Client: My target is the hemin receptor from Pyruvatibacter mobilis, and the site is a mostly helical face.

Its sequence: MTPEQVDVVRSSFEVVADRADDAARHFYKKLFSIAPEVRPMFTSDMKAQGRMFVSMLSNVVDRLDRPEEIAPLLEGLAIRHRDYGVRPEHYGPVGAALLYAIAYVHQDEFNREIRGAWVEAFSLLANGMIESAENQVFSSTAAE

My starting nanobody: EVQLVESGGGLVQAGGSLRLSCVASGITFRDYFMAWYRQPPGNERDWVATIISGRIYYADSVKGRFTVSRDNAKNTLYLQMNSLEPEDTATYYCWDMLYDIWGQGTLVTVSS

Consultant: Every structure and change in binding I describe is computed, with nothing measured. Numbering runs sequentially along each chain rather than by an antibody scheme, and all mutations are in the binder.

Client: S53 in CDR2 hydrogen-bonds to target N127. Is the S53K variant predicted to bind more strongly?

Consultant: Yes, it models stronger and becomes the best design so far. Lysine rests against N127, although binder D100 loses its salt bridge to target K30. The longer side chain may cover more surface.

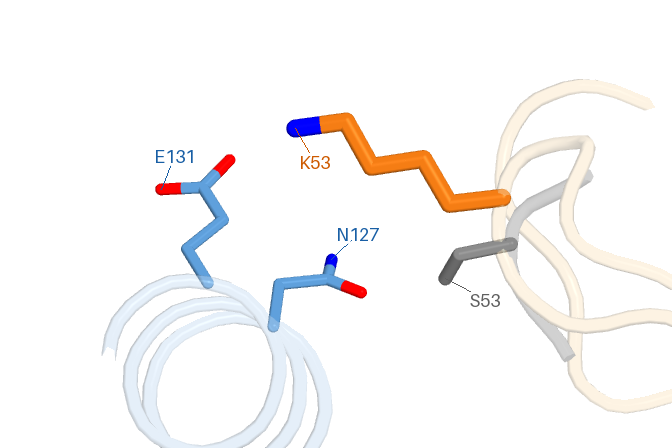
S53K beside target N127 and E131, with the old side chain gray, the new one orange and target residues blue. The close-ups each come from a single predicted structure, whose polar contacts are dashed; the discussion ignores those that don't recur across predictions.

Client: F33 in CDR1 lies against target F122, S123 and A126. Before I order F33N, is it expected to hurt binding?

Consultant: Yes, predicted binding suffers badly, and no reliable pose emerges. This design probably depends on the ring's hydrophobic contact.

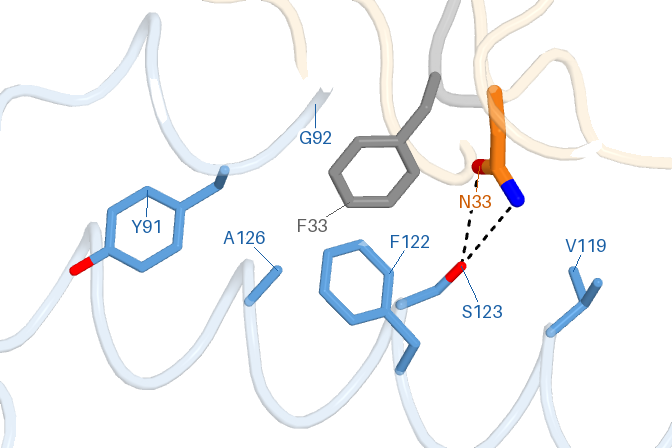
F33N near target F122, S123 and A126.

Client: Y57 in CDR2 touches target P88 and E89. Does the modelled F33N/Y57L variant hold on as well as the best design so far?

Consultant: Yes, about as well in the prediction, so it isn't adopted. The binder shifts, with N33 hydrogen-bonding to target S123 and L57 meeting target P88, Y91 and I130. Leucine offsets the cost of F33N, probably by anchoring on that hydrophobic patch.

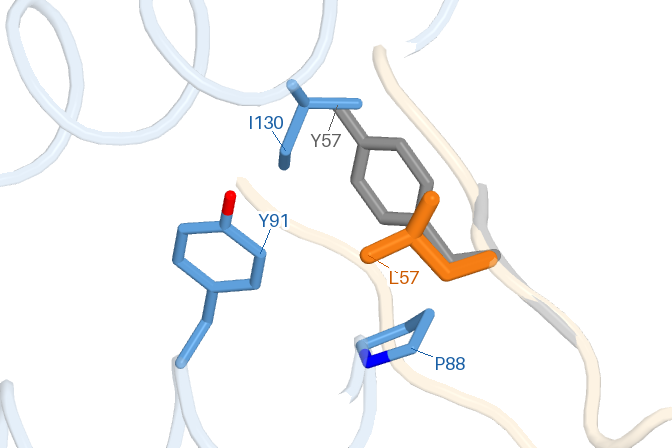
Y57L with target P88, Y91 and I130, the old binder laid onto the new pose.

Client: In CDR3, W95 contacts target I34 and A96, while D100 grazes target R115. Is W95S/D100K a stronger binder in the model?

Consultant: No, it's predicted to be weaker. In a shifted pose, S95 makes no lasting contact, K100 reaches target I34, and binder R55 loses its salt bridge to target E134. Removing the large ring may matter, but the two effects can't be separated.

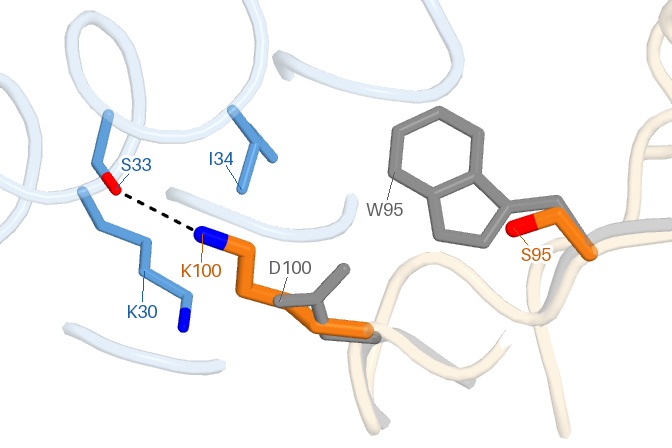
W95S/D100K with target K30, S33 and I34, the old binder laid onto the new pose.

Client: Back to the ring beside target F122. Would you expect F33E to hurt binding?

Consultant: Yes, computed binding falls sharply, with no dependable pose. Burying a charge on that largely nonpolar surface is probably costly.

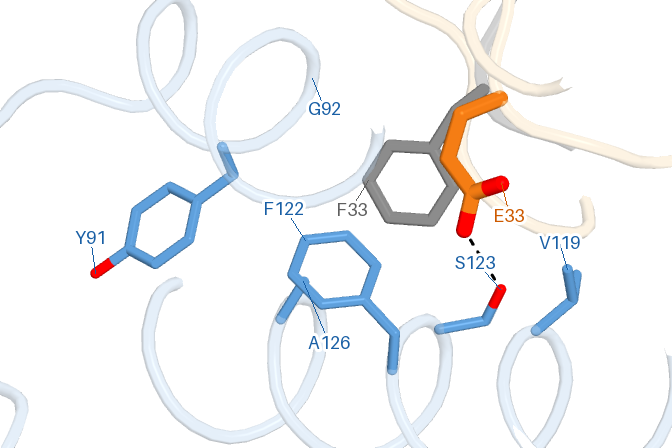
F33E near target V119, F122 and A126.

Client: F33S/I101F replaces the same ring, plus a CDR3 residue with no stable contact. Should it still hold on as well?

Consultant: No, it's predicted to hold far less well, and its placement is uncertain. Serine presumably leaves the ring's space empty with nothing to compensate, though I101F could contribute.

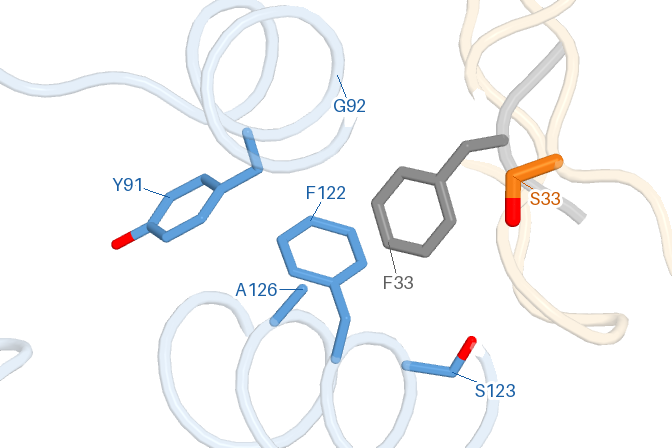
F33S near target F122, S123 and A126.

Client: D31 in CDR1 just brushes target S123, which F33 also touches. Is D31T/F33K predicted to be stronger?

Consultant: No, it models far weaker, without a convincing pose. Lysine may suit this patch as poorly as glutamate, although D31T clouds the comparison.

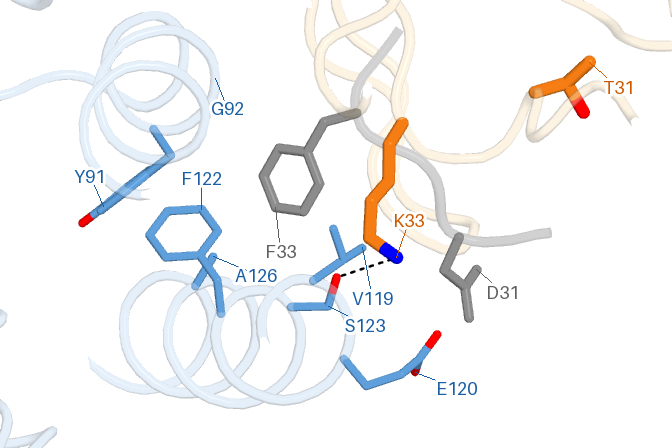
D31T/F33K near target E120, F122 and S123.

Client: R30N/Y57L changes a CDR1 residue with no lasting contact and the tyrosine on target P88 and E89. Before it goes on the order sheet, does it hurt predicted binding?

Consultant: No, it's actually predicted to help, so both mutations join S53K. L57 again meets target P88, Y91 and I130. The pose shifts, bringing framework W47 onto target P88 and binder F33 onto target G95 and L99. Given its earlier rescue of F33N, leucine is the likelier contributor.

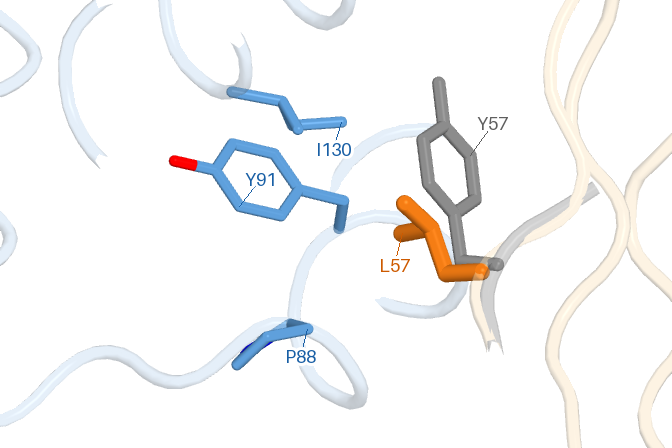
Y57L beside target P88, Y91 and I130, the old binder laid onto the new pose.

Client: Binder D31 and K53 now form salt bridges with target R115 and E120, respectively. T50 in CDR2 skims target E89 and G92, and binder D100 touches target I34. Does D31Y/T50I/K53Y/D100F hold on as well in the model?

Consultant: No, its predicted hold is far poorer, with no trustworthy pose. Trading salt bridges for bulky rings is a plausible cause, but no single mutation can be blamed.

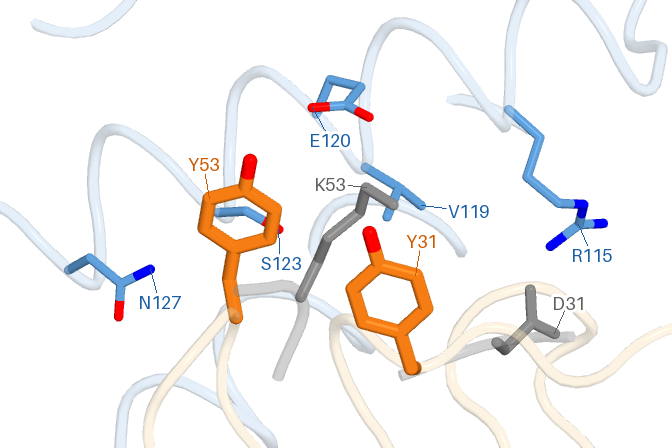
D31Y and K53Y near target R115, E120 and S123.

Client: M97 in CDR3 lies over target G92 and P93. Is M97W expected to be stronger?

Consultant: No, it computes as much weaker. Tryptophan reaches target G92, G95, A96 and F122, but the binder moves and its F33 leaves target G95 and L99. The double ring may be too bulky to fit without displacing its neighbours.

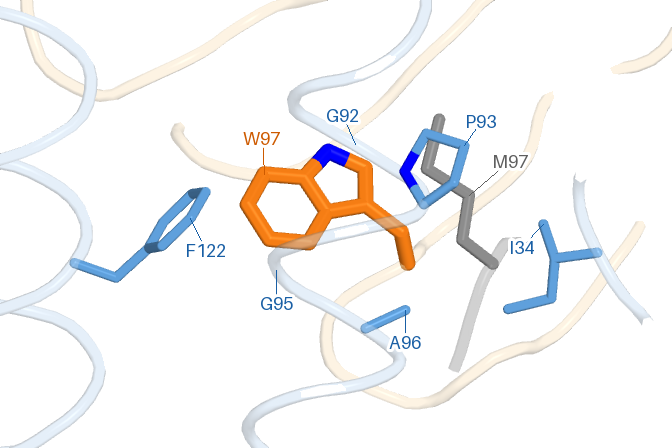
M97W among target G92, G95, A96 and F122.

Client: K53N/M97H changes that methionine and the lysine on target V119, E120 and S123. Is it predicted to hurt?

Consultant: Yes, modelled binding suffers greatly, and no clear pose forms. Asparagine cannot keep the salt bridge, and histidine may be too polar here. Either could be responsible.

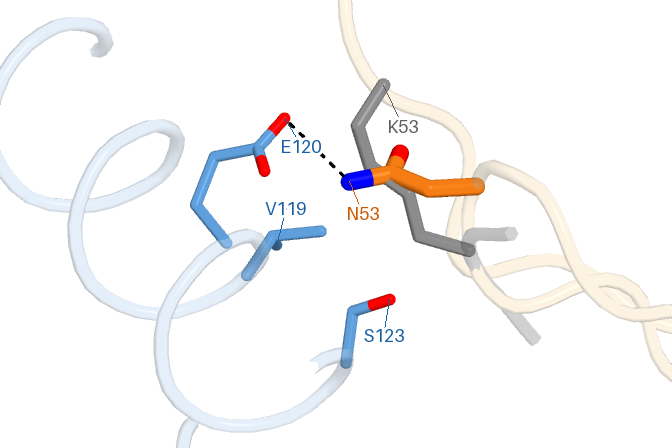
K53N near target V119, E120 and S123.

Client: L98 in CDR3 touches target A96 and L99, with a backbone hydrogen bond to target K30. Should L98M hold on as well?

Consultant: No, it's predicted to hold less well. Methionine moves to target R115 and V119, with a backbone hydrogen bond to R115. Binder K53 loses target V119 and S123, and binder L57 loses target Y91, which may outweigh the gains.

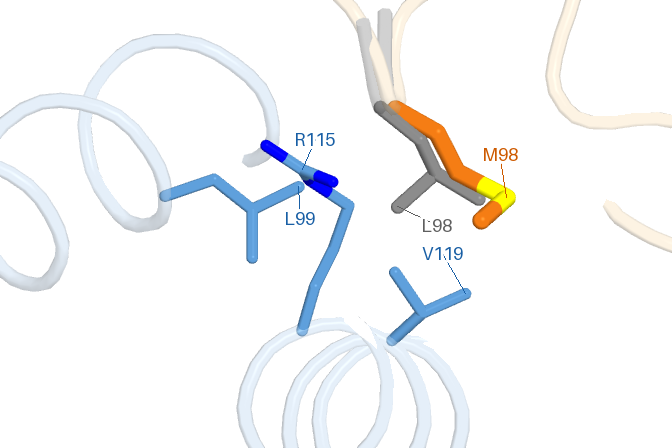
L98M with target L99, R115 and V119, the old binder laid onto the new pose.

Client: Binder L57 sits on target P88, Y91 and I130, and binder W95 on target I34 and P93. Does L57F/W95Y model as a stronger binder?

Consultant: No, the prediction is far weaker and offers no reliable pose. These patches may be particular about shape, though I can't say which mutation does the damage.

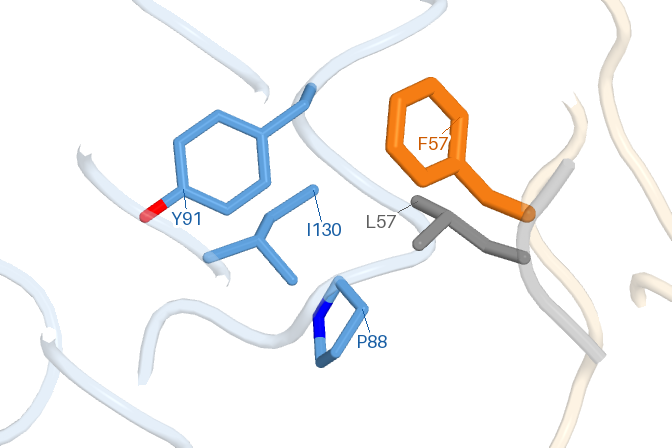
L57F near target P88, Y91 and I130.

Client: M97F/L98M changes the neighbours covering target G92, P93, A96 and L99. Before I order it, should I expect binding to suffer?

Consultant: No, predicted binding improves, and both mutations enter the best design so far. In a shifted pose, F97 meets target G92 and F122. M98 spans target G95, L99, V119 and F122, with a backbone hydrogen bond to target R115. Since L98M alone is unfavourable, phenylalanine probably helps seat the methionine between the helices.

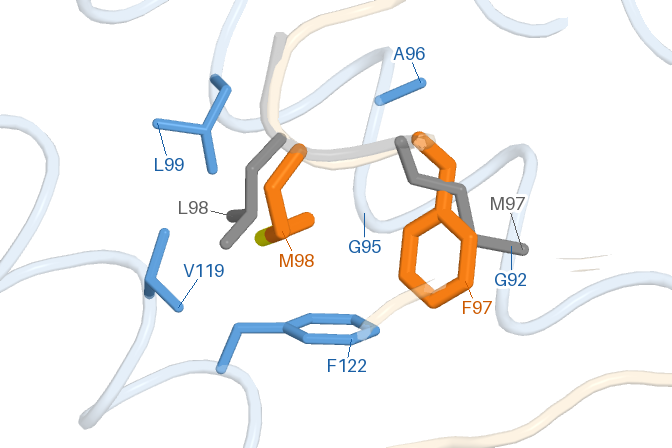
M97F/L98M with target G92, L99, V119 and F122, the old binder laid onto the new pose.

Client: Binder D31 now sits near the like-charged target E120, with F97 on target G92 and F122. Does D31Y/F97Y keep the predicted hold?

Consultant: No, it models as holding far less well. Y31 finds no stable partner, and Y97 touches target G92 and P93 but loses F122. Burying the added hydroxyl may cost more than relieving the repulsion gains.

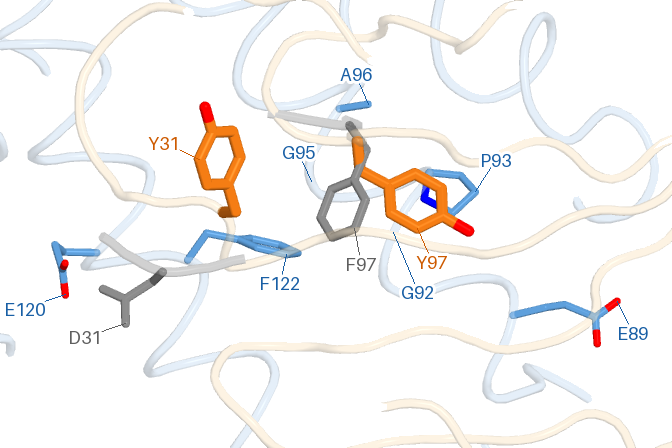
D31Y/F97Y near target G92, P93, E120 and F122.

Client: F97W/Y99V changes that same phenylalanine and the CDR3 tyrosine against target R115. Is it predicted to be stronger?

Consultant: No, it's computed to be much weaker. W97 contacts target G92, G95 and F122, while binder M98 loses G95 and F122, and V99 hardly reaches R115. Tryptophan again seems to crowd a neighbour, though valine may share the blame.

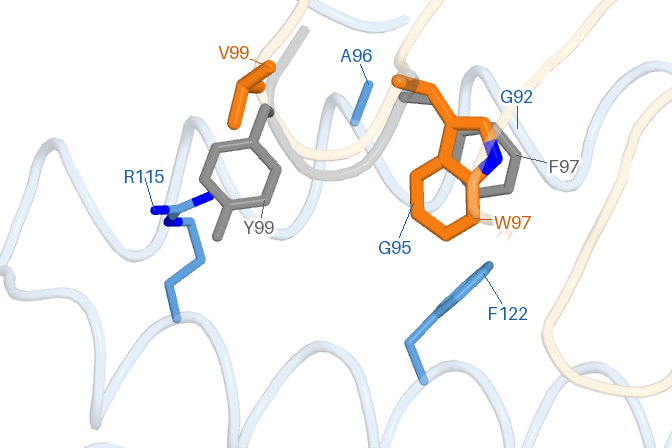
F97W/Y99V near target G95, R115 and F122.

Client: Binder F33 now touches target V119, F122 and S123, and I52 in CDR2 contacts target Y91, F122, A126 and N127. Binder K53 pairs with target E120, and L57 keeps its hydrophobic patch. Would F33Y/I52E/K53Y/L57Y hurt modelled binding?

Consultant: Yes, predicted binding suffers severely. The pose shifts: Y33 moves to target E89, G92 and P93, Y53 trades the salt bridge for target S123 and A126, and Y57 retains only target P88. E52 makes only glancing contacts. A charge at that hydrophobic position is one likely cause among several.

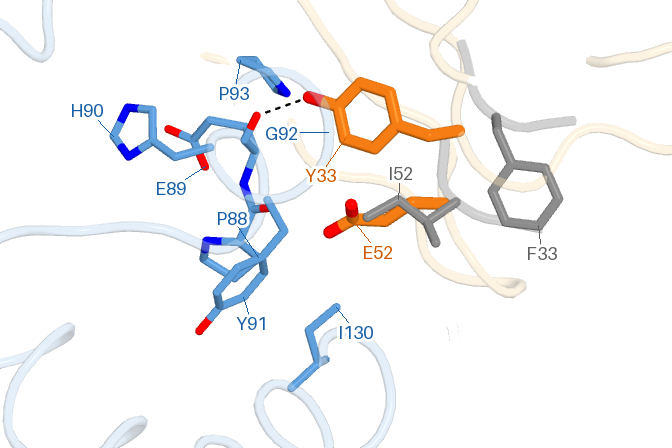
I52E and F33Y with target E89, Y91, G92 and P93, the old binder laid onto the new pose.

Client: T28 and F29 in CDR1 make no lasting contact, F33 lies on target V119, F122 and S123, and Y99 on target R115. Is T28G/F29A/F33N/Y99K expected to hold on as well?

Consultant: Yes, and even better in the prediction, so all four are kept. N33 hydrogen-bonds to target S123, K99 lies against R115, and binder I52 and K53 also gain S123. Binder D31 no longer sits close to target E120. Asparagine probably works because L57 is present and other side chains cover target F122, but no mutation earns the credit alone.

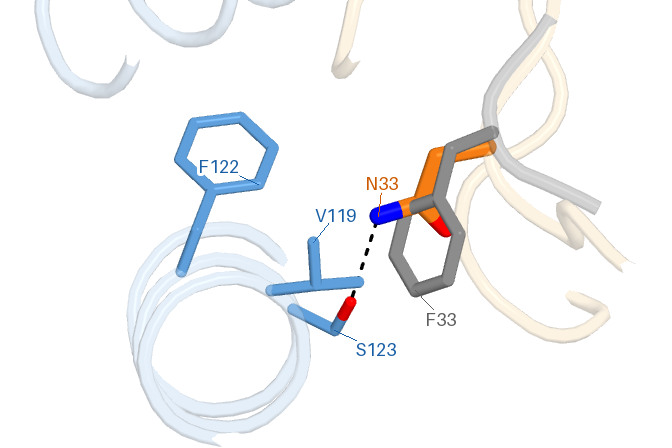
F33N beside target V119, F122 and S123.

Client: Which design is best overall?

Consultant: The one carrying T28G/F29A/R30N/F33N/S53K/Y57L/M97F/L98M/Y99K. It is predicted to bind far better than the start, with a confidently modelled interface.

Its sequence: EVQLVESGGGLVQAGGSLRLSCVASGIGANDYNMAWYRQPPGNERDWVATIIKGRILYADSVKGRFTVSRDNAKNTLYLQMNSLEPEDTATYYCWDFMKDIWGQGTLVTVSS

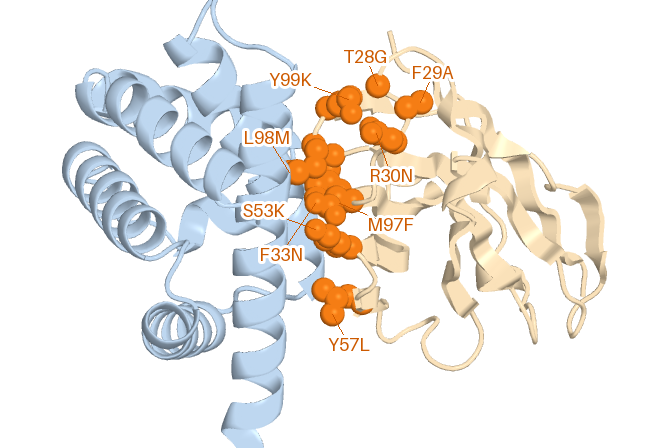
The final complex, with the target pale blue, the binder pale orange and side chains that differ from the start as orange spheres.

Client: What does this target want from a binder?

Consultant: The predictions favor a hydrophobic centre with closely fitted side chains. In CDR2, aliphatic I52 and L57 cover the surface around target P88, Y91, A126 and I130. In CDR3, large W95 covers target I34 and P93, while aromatic F97 and flexible M98 work together around target F122. Framework W47 adds contact with target P88.

Around that centre they favor complementary charges: binder K53, R55, D60 and D100 pair with target E120, E134, R87 and K30, respectively. Binder position 33 takes phenylalanine, or a hydrogen-bonding asparagine once L57 is present.

They argue against a charge at binder position 33, tryptophan at 97, and L98M without F97. Less certainly, because those mutations come in groups, they also discourage polar rings at 97, a charge at 52, and giving up K53 or W95.